Designing an antibody Fv against a DUF1508 domain-containing protein

The target was a DUF1508 domain-containing protein from Rhodococcus: MSAPHVITLYGARGIGFRWTRRAGNHRVVGAATEDYASKQGAVKNMITANSDIEDCVIRDVTGLASPRSRAARSDLSRGPLGGAE

The starting Fv, numbered sequentially along each chain, was: VH: EVQLVESGGGLVQPGKSLKLSCEASGFVDISLGSHWVRQAPGRGLESVAYINYDGDKIKYADAVKGRFTVSRDNAKNLLFLQMNILKSEDTAMYYCARPYNRIQYWGQGTMVTVSS VL: DIQMTQSPSSLPASLGDRVTINCQASQDISDKLNWYQQKPGKAPKLLIYYTSNLADGVPSRFSGSGSGRDSSFTISSLESEDIGSYYCQQHYDLFLTFGPGTKLEIK

In silico complex, binder last:
Amino acid sequence: MSAPHVITLYGARGIGFRWTRRAGNHRVVGAATEDYASKQGAVKNMITANSDIEDCVIRDVTGLASPRSRAARSDLSRGPLGGAE
Amino acid sequence: EVQLVESGGGLVQPGKSLKLSCEASGFVDISLGSHWVRQAPGRGLESVAYINYDGDKIKYADAVKGRFTVSRDNAKNLLFLQMNILKSEDTAMYYCARPYNRIQYWGQGTMVTVSS
Amino acid sequence: DIQMTQSPSSLPASLGDRVTINCQASQDISDKLNWYQQKPGKAPKLLIYYTSNLADGVPSRFSGSGSGRDSSFTISSLESEDIGSYYCQQHYDLFLTFGPGTKLEIK
């Protein structure tokens, strides 16, 4: 039984909202391709882009003005770290 | 803490209508697919309706098609079941259920009794 | 709809027994199967999710296994608090379906 993928939803109003998806090996295998002005817009994109989202663990760190929220964004800037899936 | 609370049940006569509500709290603002499940007294569990996040995928049990309508208000974390043309066989405890982080969560139910 | 069956429908057992309940789906449902316990007058309580994962606070005497069409639920040593009805439920399809239930009773 493989570890579930984790989708992290992050950002804040005025900054923009994004998400990243990590596989069990912690590699990024998906991400939002743009900033969303609202959390609802990012959530809609996240659901649309991940048809298997009910099998995933969702981490919502939106609204946090913390190093963790900034760290999640810097992970996105590196692009996908995982294999071809 | 994740919590689901149903309301709107009661005693009604056949042919009448009721609207059930389910309020979700403690969930992240991410409202995944949501379900209405019922259980007639002394009977098993039966799915009644399903609605996805956007409301563009909806499914009903055959026994309720054309009479029941499921809807949701994502901004208020509310799920609804409009029940029209109620029949005695609709008498049941009605639960809302939804998945969150791979766990299926359930409310405590609201009782609907359809009797003359 | 995905049809779900359970066996047995009624299961008389003694305290300390190992009990097993079987569940079958009309098609392959992968590992997308839950097990619930229900006490009279109460909502279903999730015991096992995704075939074999224990829900929080569920004793380790409960377990689940299987894949595809066939799944099973086991209580390693029956305790008096385990009396009730047990349901399997698939979530492979958007429209959930349930097994008809197994009533676990003291023999």

All structures and binding outcomes here were estimated by computation, and none was measured.

1. Against the target, the mutant with heavy-chain S31L and Y100F was predicted to perform far worse than the parent sequence. Ser31 in CDR-H1 had made no lasting contact, and Tyr100 in CDR-H3 had only grazed the target's Ile58. The mutant could not be placed reliably, and those sparse contacts did not explain why.

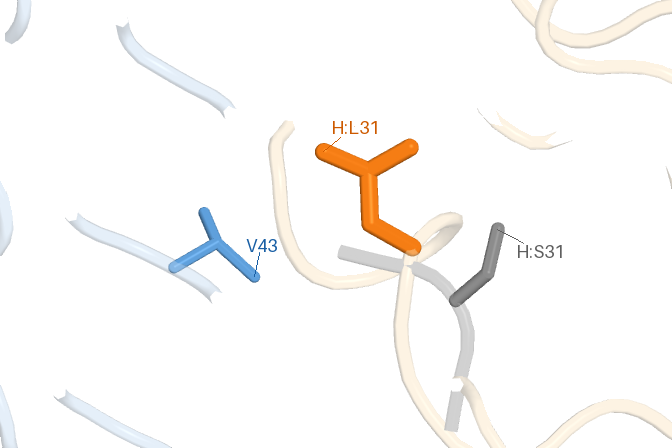
Heavy-chain S31L is shown near the target's Val43, with the old side chain gray, the new one orange and target residues blue. These views use one predicted model apiece and draw its polar contacts as dashes; the text counts only contacts that most of the models share.

2. Predicted binding after heavy-chain R102Y and light-chain S52L deteriorated sharply. Arg102 in CDR-H3 had rested against the target's Pro4, Asp55 and Cys56, while Ser52 in CDR-L2 had brushed its Met1. No trustworthy complex emerged. Losing the arginine seemed the likelier cause, though the swaps were not separated.

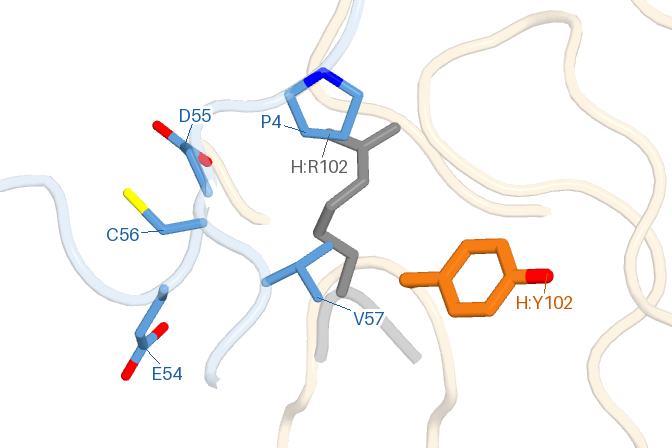
Heavy-chain R102Y, overlaid on the parent's pose, is shown with the target's Pro4 and Glu54 through Val57.

3. In the heavy-chain Y53T mutant, predicted recognition of the target improved. Tyr53 in CDR-H2 had lain across the target's helical residues Val43 and Ile47. Threonine kept only Ile47, and heavy-chain Leu32 lost contact with the target's Glu54. Perhaps the smaller side chain let the helix settle more comfortably. This mutant became the parent sequence.

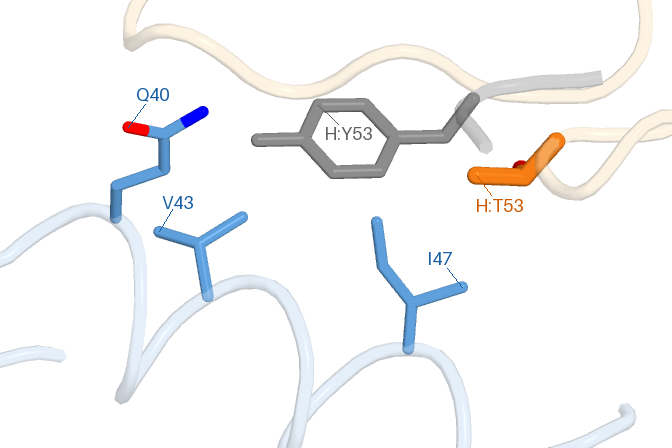
Heavy-chain Y53T is shown with the target's Gln40, Val43 and Ile47.

4. The computed outcome of heavy-chain V28G was a gain in binding. Val28 in CDR-H1 had pressed against the target's Asp60, a poor partner for a hydrophobic group. Glycine instead hydrogen-bonded through its backbone to the target's Lys39, possibly because it let the loop bend or approach more closely. We carried this swap forward too.

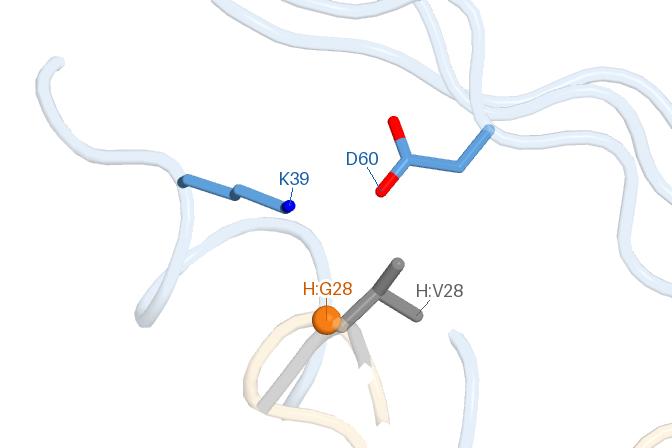
Heavy-chain V28G is shown with the target's Lys39 and Asp60.

5. When introduced together, heavy-chain I30E and G33D severely impaired predicted binding, so the parent sequence stayed. Ile30 had nestled among the target's Val43, Met46 and Ile58, and Gly33 had skimmed its Glu54. The mutant found no convincing position. Either swap could have been costly, since one brought charge to a hydrophobic patch and the other put acid beside acid.

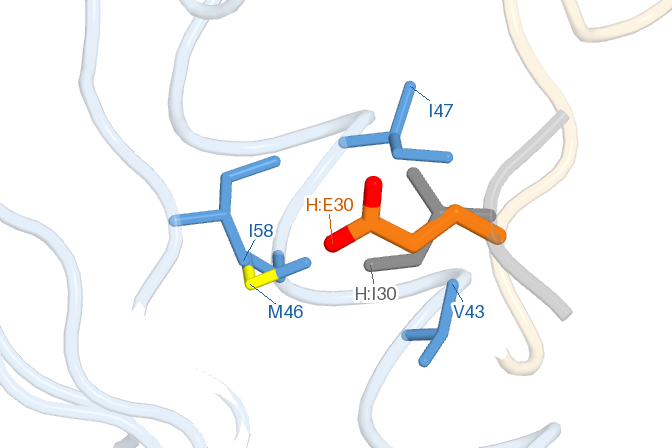
Heavy-chain I30E, overlaid on the parent's pose, is shown with the target's Val43, Met46, Ile47 and Ile58.

6. The heavy-chain R102F mutant was predicted to perform worse than the parent sequence. Phenylalanine kept arginine's contacts with the target's Pro4, Asp55 and Cys56 and added Met1 and Val57, but light-chain Tyr50 stopped packing against Asp55. Broader contact apparently could not replace a flexible, positive side chain near that aspartate.

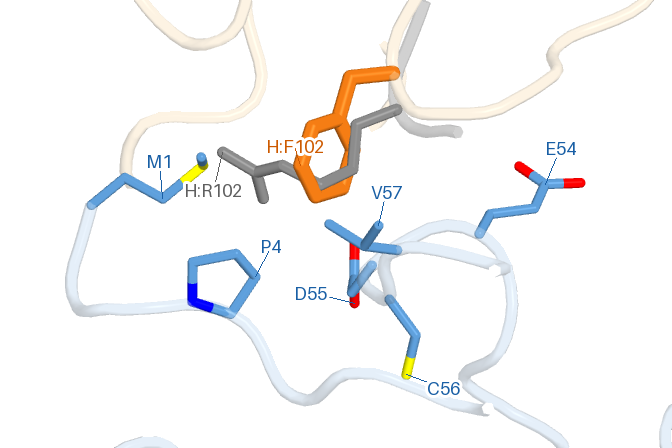
Heavy-chain R102F is shown with the target's Met1, Pro4 and Glu54 through Val57.

7. Modelled binding after heavy-chain L32N fell steeply. Leu32 had leaned on the target's Ile47, whereas asparagine hardly reached its Ile53 and Glu54. Heavy-chain Gly28 also lost its bond to the target's Lys39. Heavy-chain Asp29 gained a salt bridge to that lysine and light-chain Asp31 met the target's Met1, but neither seemed to make up for the hydrophobic contact.

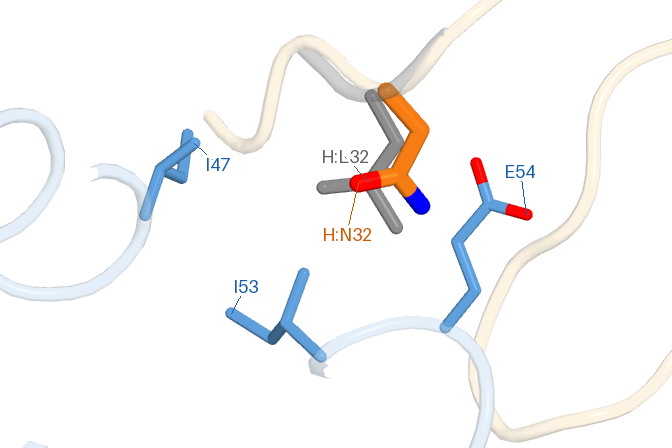
Heavy-chain L32N is shown with the target's Ile47, Ile53 and Glu54.

8. With heavy-chain G28T and P99I, predicted recognition was much poorer than in the parent sequence. Gly28 had bonded to the target's Lys39, and Pro99 in CDR-H3 had sat against its Glu54. The mutant's placement was uncertain. Glycine and proline both shape the backbone, so either swap might have distorted a loop.

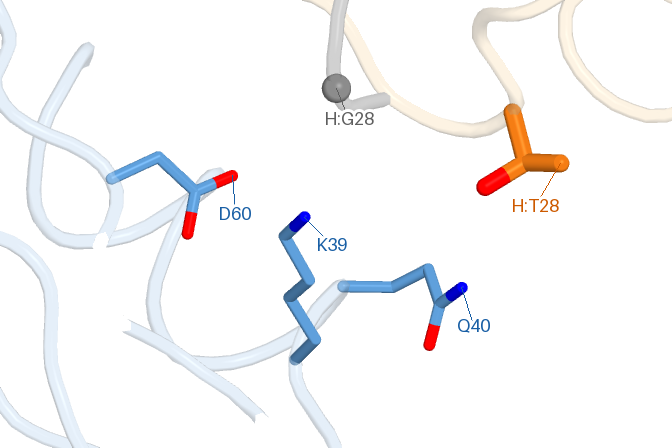
Heavy-chain G28T, overlaid on the parent's pose, is shown with the target's Lys39, Gln40 and Asp60.

9. The predicted outcome of heavy-chain R102K with light-chain S52T was a loss of binding. Lysine kept contact with the target's Asp55 but gave up Pro4 and Cys56. Threonine, like serine, just brushed the target's Met1. The lost contacts suggested that arginine's reach and flat guanidinium group mattered as well as its charge.

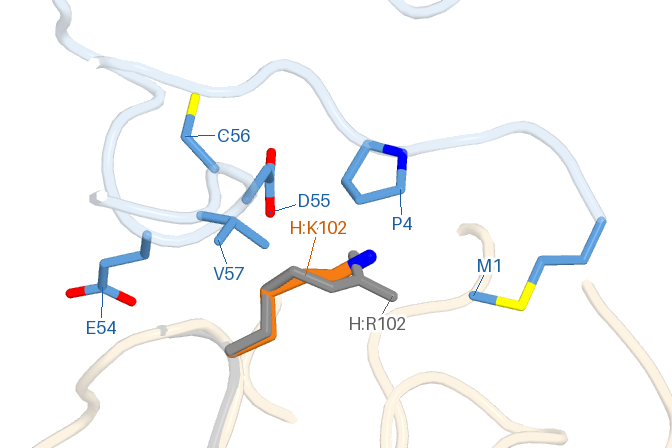
Heavy-chain R102K is shown with the target's Met1, Pro4 and Glu54 through Val57.

10. Together, heavy-chain G33T and light-chain Y50T impaired computed binding. Thr33 made a hydrogen bond to the target's Glu54, which glycine had only skimmed. However, Tyr50 in CDR-L2 had bonded to the backbone of Glu54 and had both bonded to and lain against the target's Asp55. Its short replacement merely grazed the target's Met1, a loss that probably outweighed the new bond.

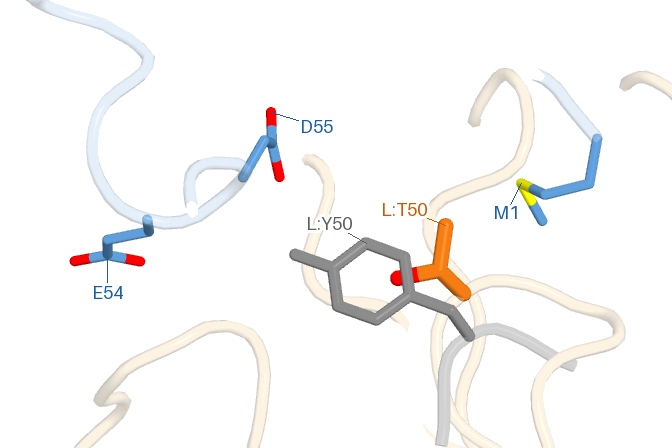
Light-chain Y50T is shown with the target's Met1, Glu54 and Asp55.

11. Against the target, the heavy-chain R102V mutant was expected to perform far worse than the parent sequence. Valine touched the target's Val57 in place of Pro4, Asp55 and Cys56, and the Fv bound in a different pose. This single swap suggested that the long arginine helped fix the antibody's orientation.

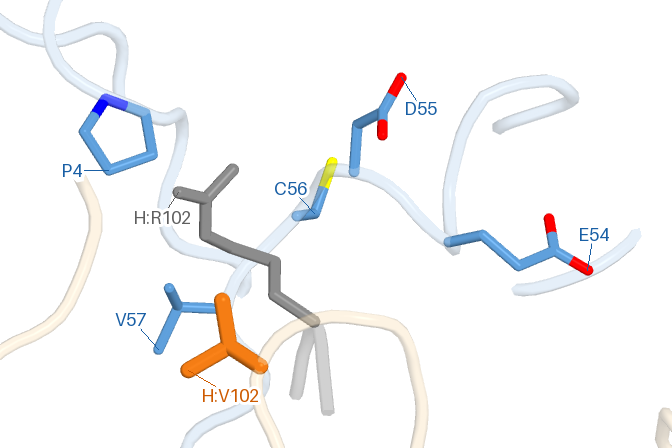
Heavy-chain R102V is shown with the target's Pro4 and Glu54 through Val57.

12. Predicted binding after light-chain K32H and Y50E deteriorated greatly. Lys32 in CDR-L1 had formed a salt bridge with the target's Asp55, which histidine scarcely reached. Glu50 replaced tyrosine's hydrogen bonds with a negative charge near that same aspartate. Both swaps plausibly hurt, one removing attraction and the other adding repulsion.

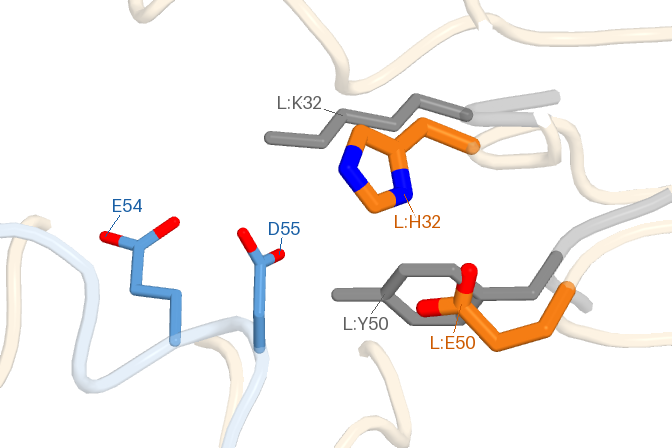
Light-chain Y50E and K32H are shown with the target's Glu54 and Asp55.

13. With heavy-chain G28A and R102V, modelled recognition was far poorer than in the parent sequence. Alanine lost the backbone bond to the target's Lys39, valine again met its Val57, and the pose shifted. Heavy-chain Tyr50 and Lys57 engaged the target's Glu54, and heavy-chain Pro99 reached its Ile58, but heavy-chain Ile30 left its hydrophobic patch entirely. R102V alone had already been very costly, so alanine's share was unclear.

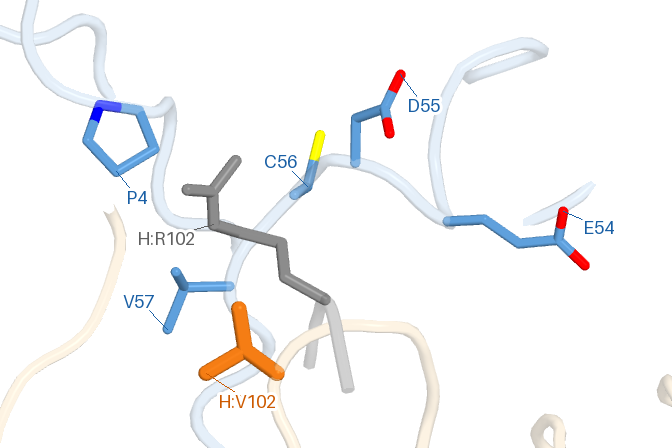
Heavy-chain R102V is shown with the target's Pro4 and Glu54 through Val57.

14. The computed outcome of heavy-chain S31V with R102W was a large loss of binding. Ser31 had lightly touched the target's Ile47, and Arg102 had covered its Pro4, Asp55 and Cys56. No dependable arrangement was found. A bulky, uncharged ring at 102 was a likely culprit, although valine may have contributed.

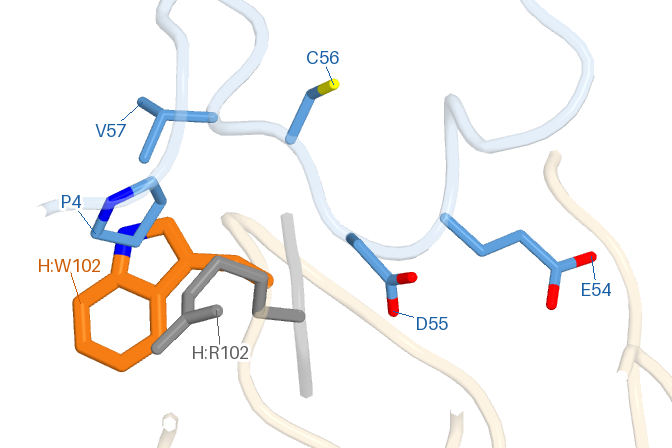
Heavy-chain R102W is shown with the target's Pro4 and Glu54 through Val57.

15. When introduced into the Fv, heavy-chain I30L and light-chain Y50K badly impaired predicted binding. The swaps altered both the contact with the target's Val43, Met46 and Ile58 and the hydrogen bonding to its Glu54 and Asp55. Leucine preserved hydrophobicity and lysine offered a complementary charge, yet no credible complex resulted. Shape may have mattered at either site.

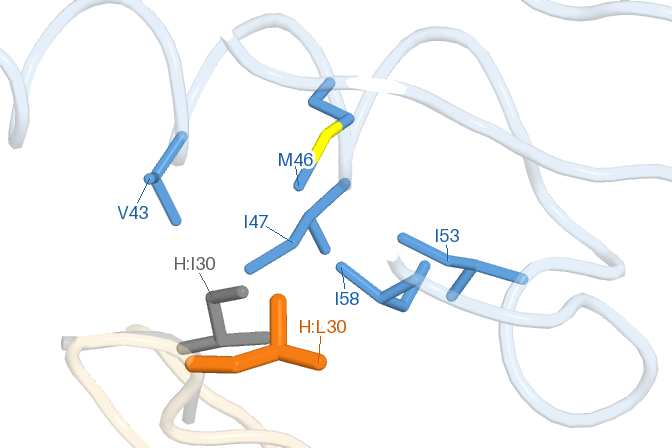
Heavy-chain I30L is shown with the target's Val43, Met46, Ile47, Ile53 and Ile58.

16. The mutant with heavy-chain G33S and Y100F was predicted to perform better than the parent sequence, and replaced it. Where glycine had skimmed the target's Glu54, serine hydrogen-bonded to it through both backbone and side chain. Phe100 grazed the target's Ile58 just as tyrosine had. The contacts pointed to serine, though neither swap was tested alone. Thr33 had also bonded to Glu54, but in a mutant lacking light-chain Tyr50.

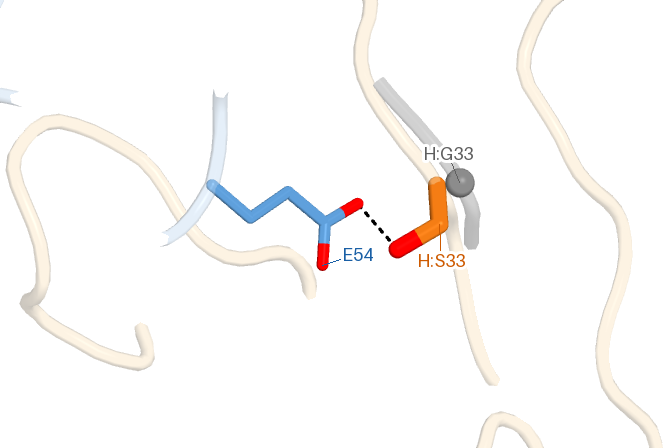
Heavy-chain G33S is shown with the target's Glu54.

17. Expected binding after heavy-chain I30N dropped sharply, and the swap was discarded. Isoleucine had fitted against the target's Val43, Met46 and Ile58, while asparagine made only glancing contact with these and Ile47. Heavy-chain Gly28 again lost its bond to the target's Lys39. As at position 32, a polar amide seemed unable to hold CDR-H1 against a hydrophobic surface.

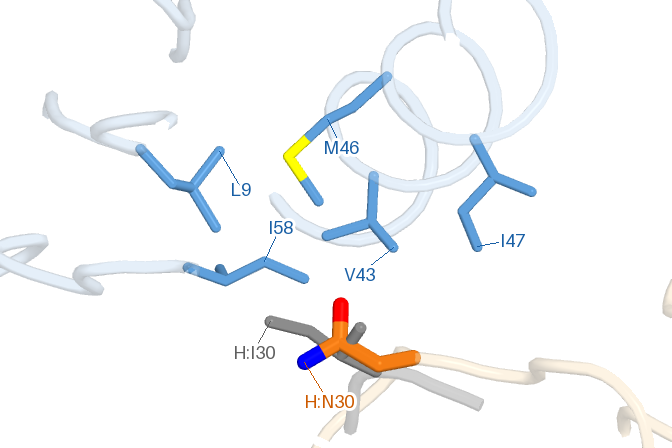
Heavy-chain I30N is shown with the target's Leu9, Val43, Met46, Ile47 and Ile58.

The best design came from mutant 16 and carried heavy-chain V28G, G33S, Y53T and Y100F. It had a confidently modelled interface and was predicted to bind far better than the starting Fv.

Its sequence was: VH: EVQLVESGGGLVQPGKSLKLSCEASGFGDISLSSHWVRQAPGRGLESVAYINTDGDKIKYADAVKGRFTVSRDNAKNLLFLQMNILKSEDTAMYYCARPFNRIQYWGQGTMVTVSS VL: DIQMTQSPSSLPASLGDRVTINCQASQDISDKLNWYQQKPGKAPKLLIYYTSNLADGVPSRFSGSGSGRDSSFTISSLESEDIGSYYCQQHYDLFLTFGPGTKLEIK

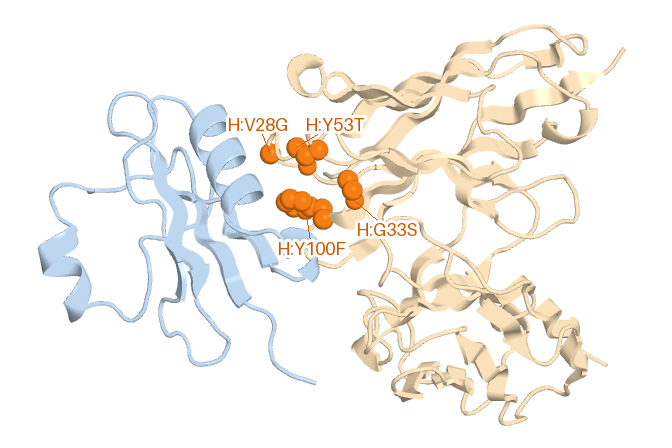
The final complex is shown with the target pale blue, the Fv pale orange and the side chains that differ from the start as orange spheres.

So what did this target want? At its hydrophobic patch of Val43, Met46, Ile47 and Ile58, the predictions favored heavy-chain Ile30 and Leu32, with the compact Thr53 alongside. Toward its Lys39, they favored heavy-chain Gly28 and a backbone hydrogen bond. In the final model, heavy-chain Asp54 also paired with the target's Lys44, and heavy-chain Asn101 bonded to the backbone of its Ile58, though neither position was varied.

Around the target's acidic Glu54 and Asp55, the predictions favored hydrogen-bond donors and positive charge: a small hydroxyl at heavy-chain 33, tyrosine at light-chain 50, lysine at light-chain 32 and arginine at heavy-chain 102, which also reached the target's Pro4 and Cys56. They argued against replacing that arginine, putting polar side chains at heavy-chain 30 or 32 and, on evidence from paired swaps only, removing light-chain Tyr50 or bringing acids near Glu54 and Asp55.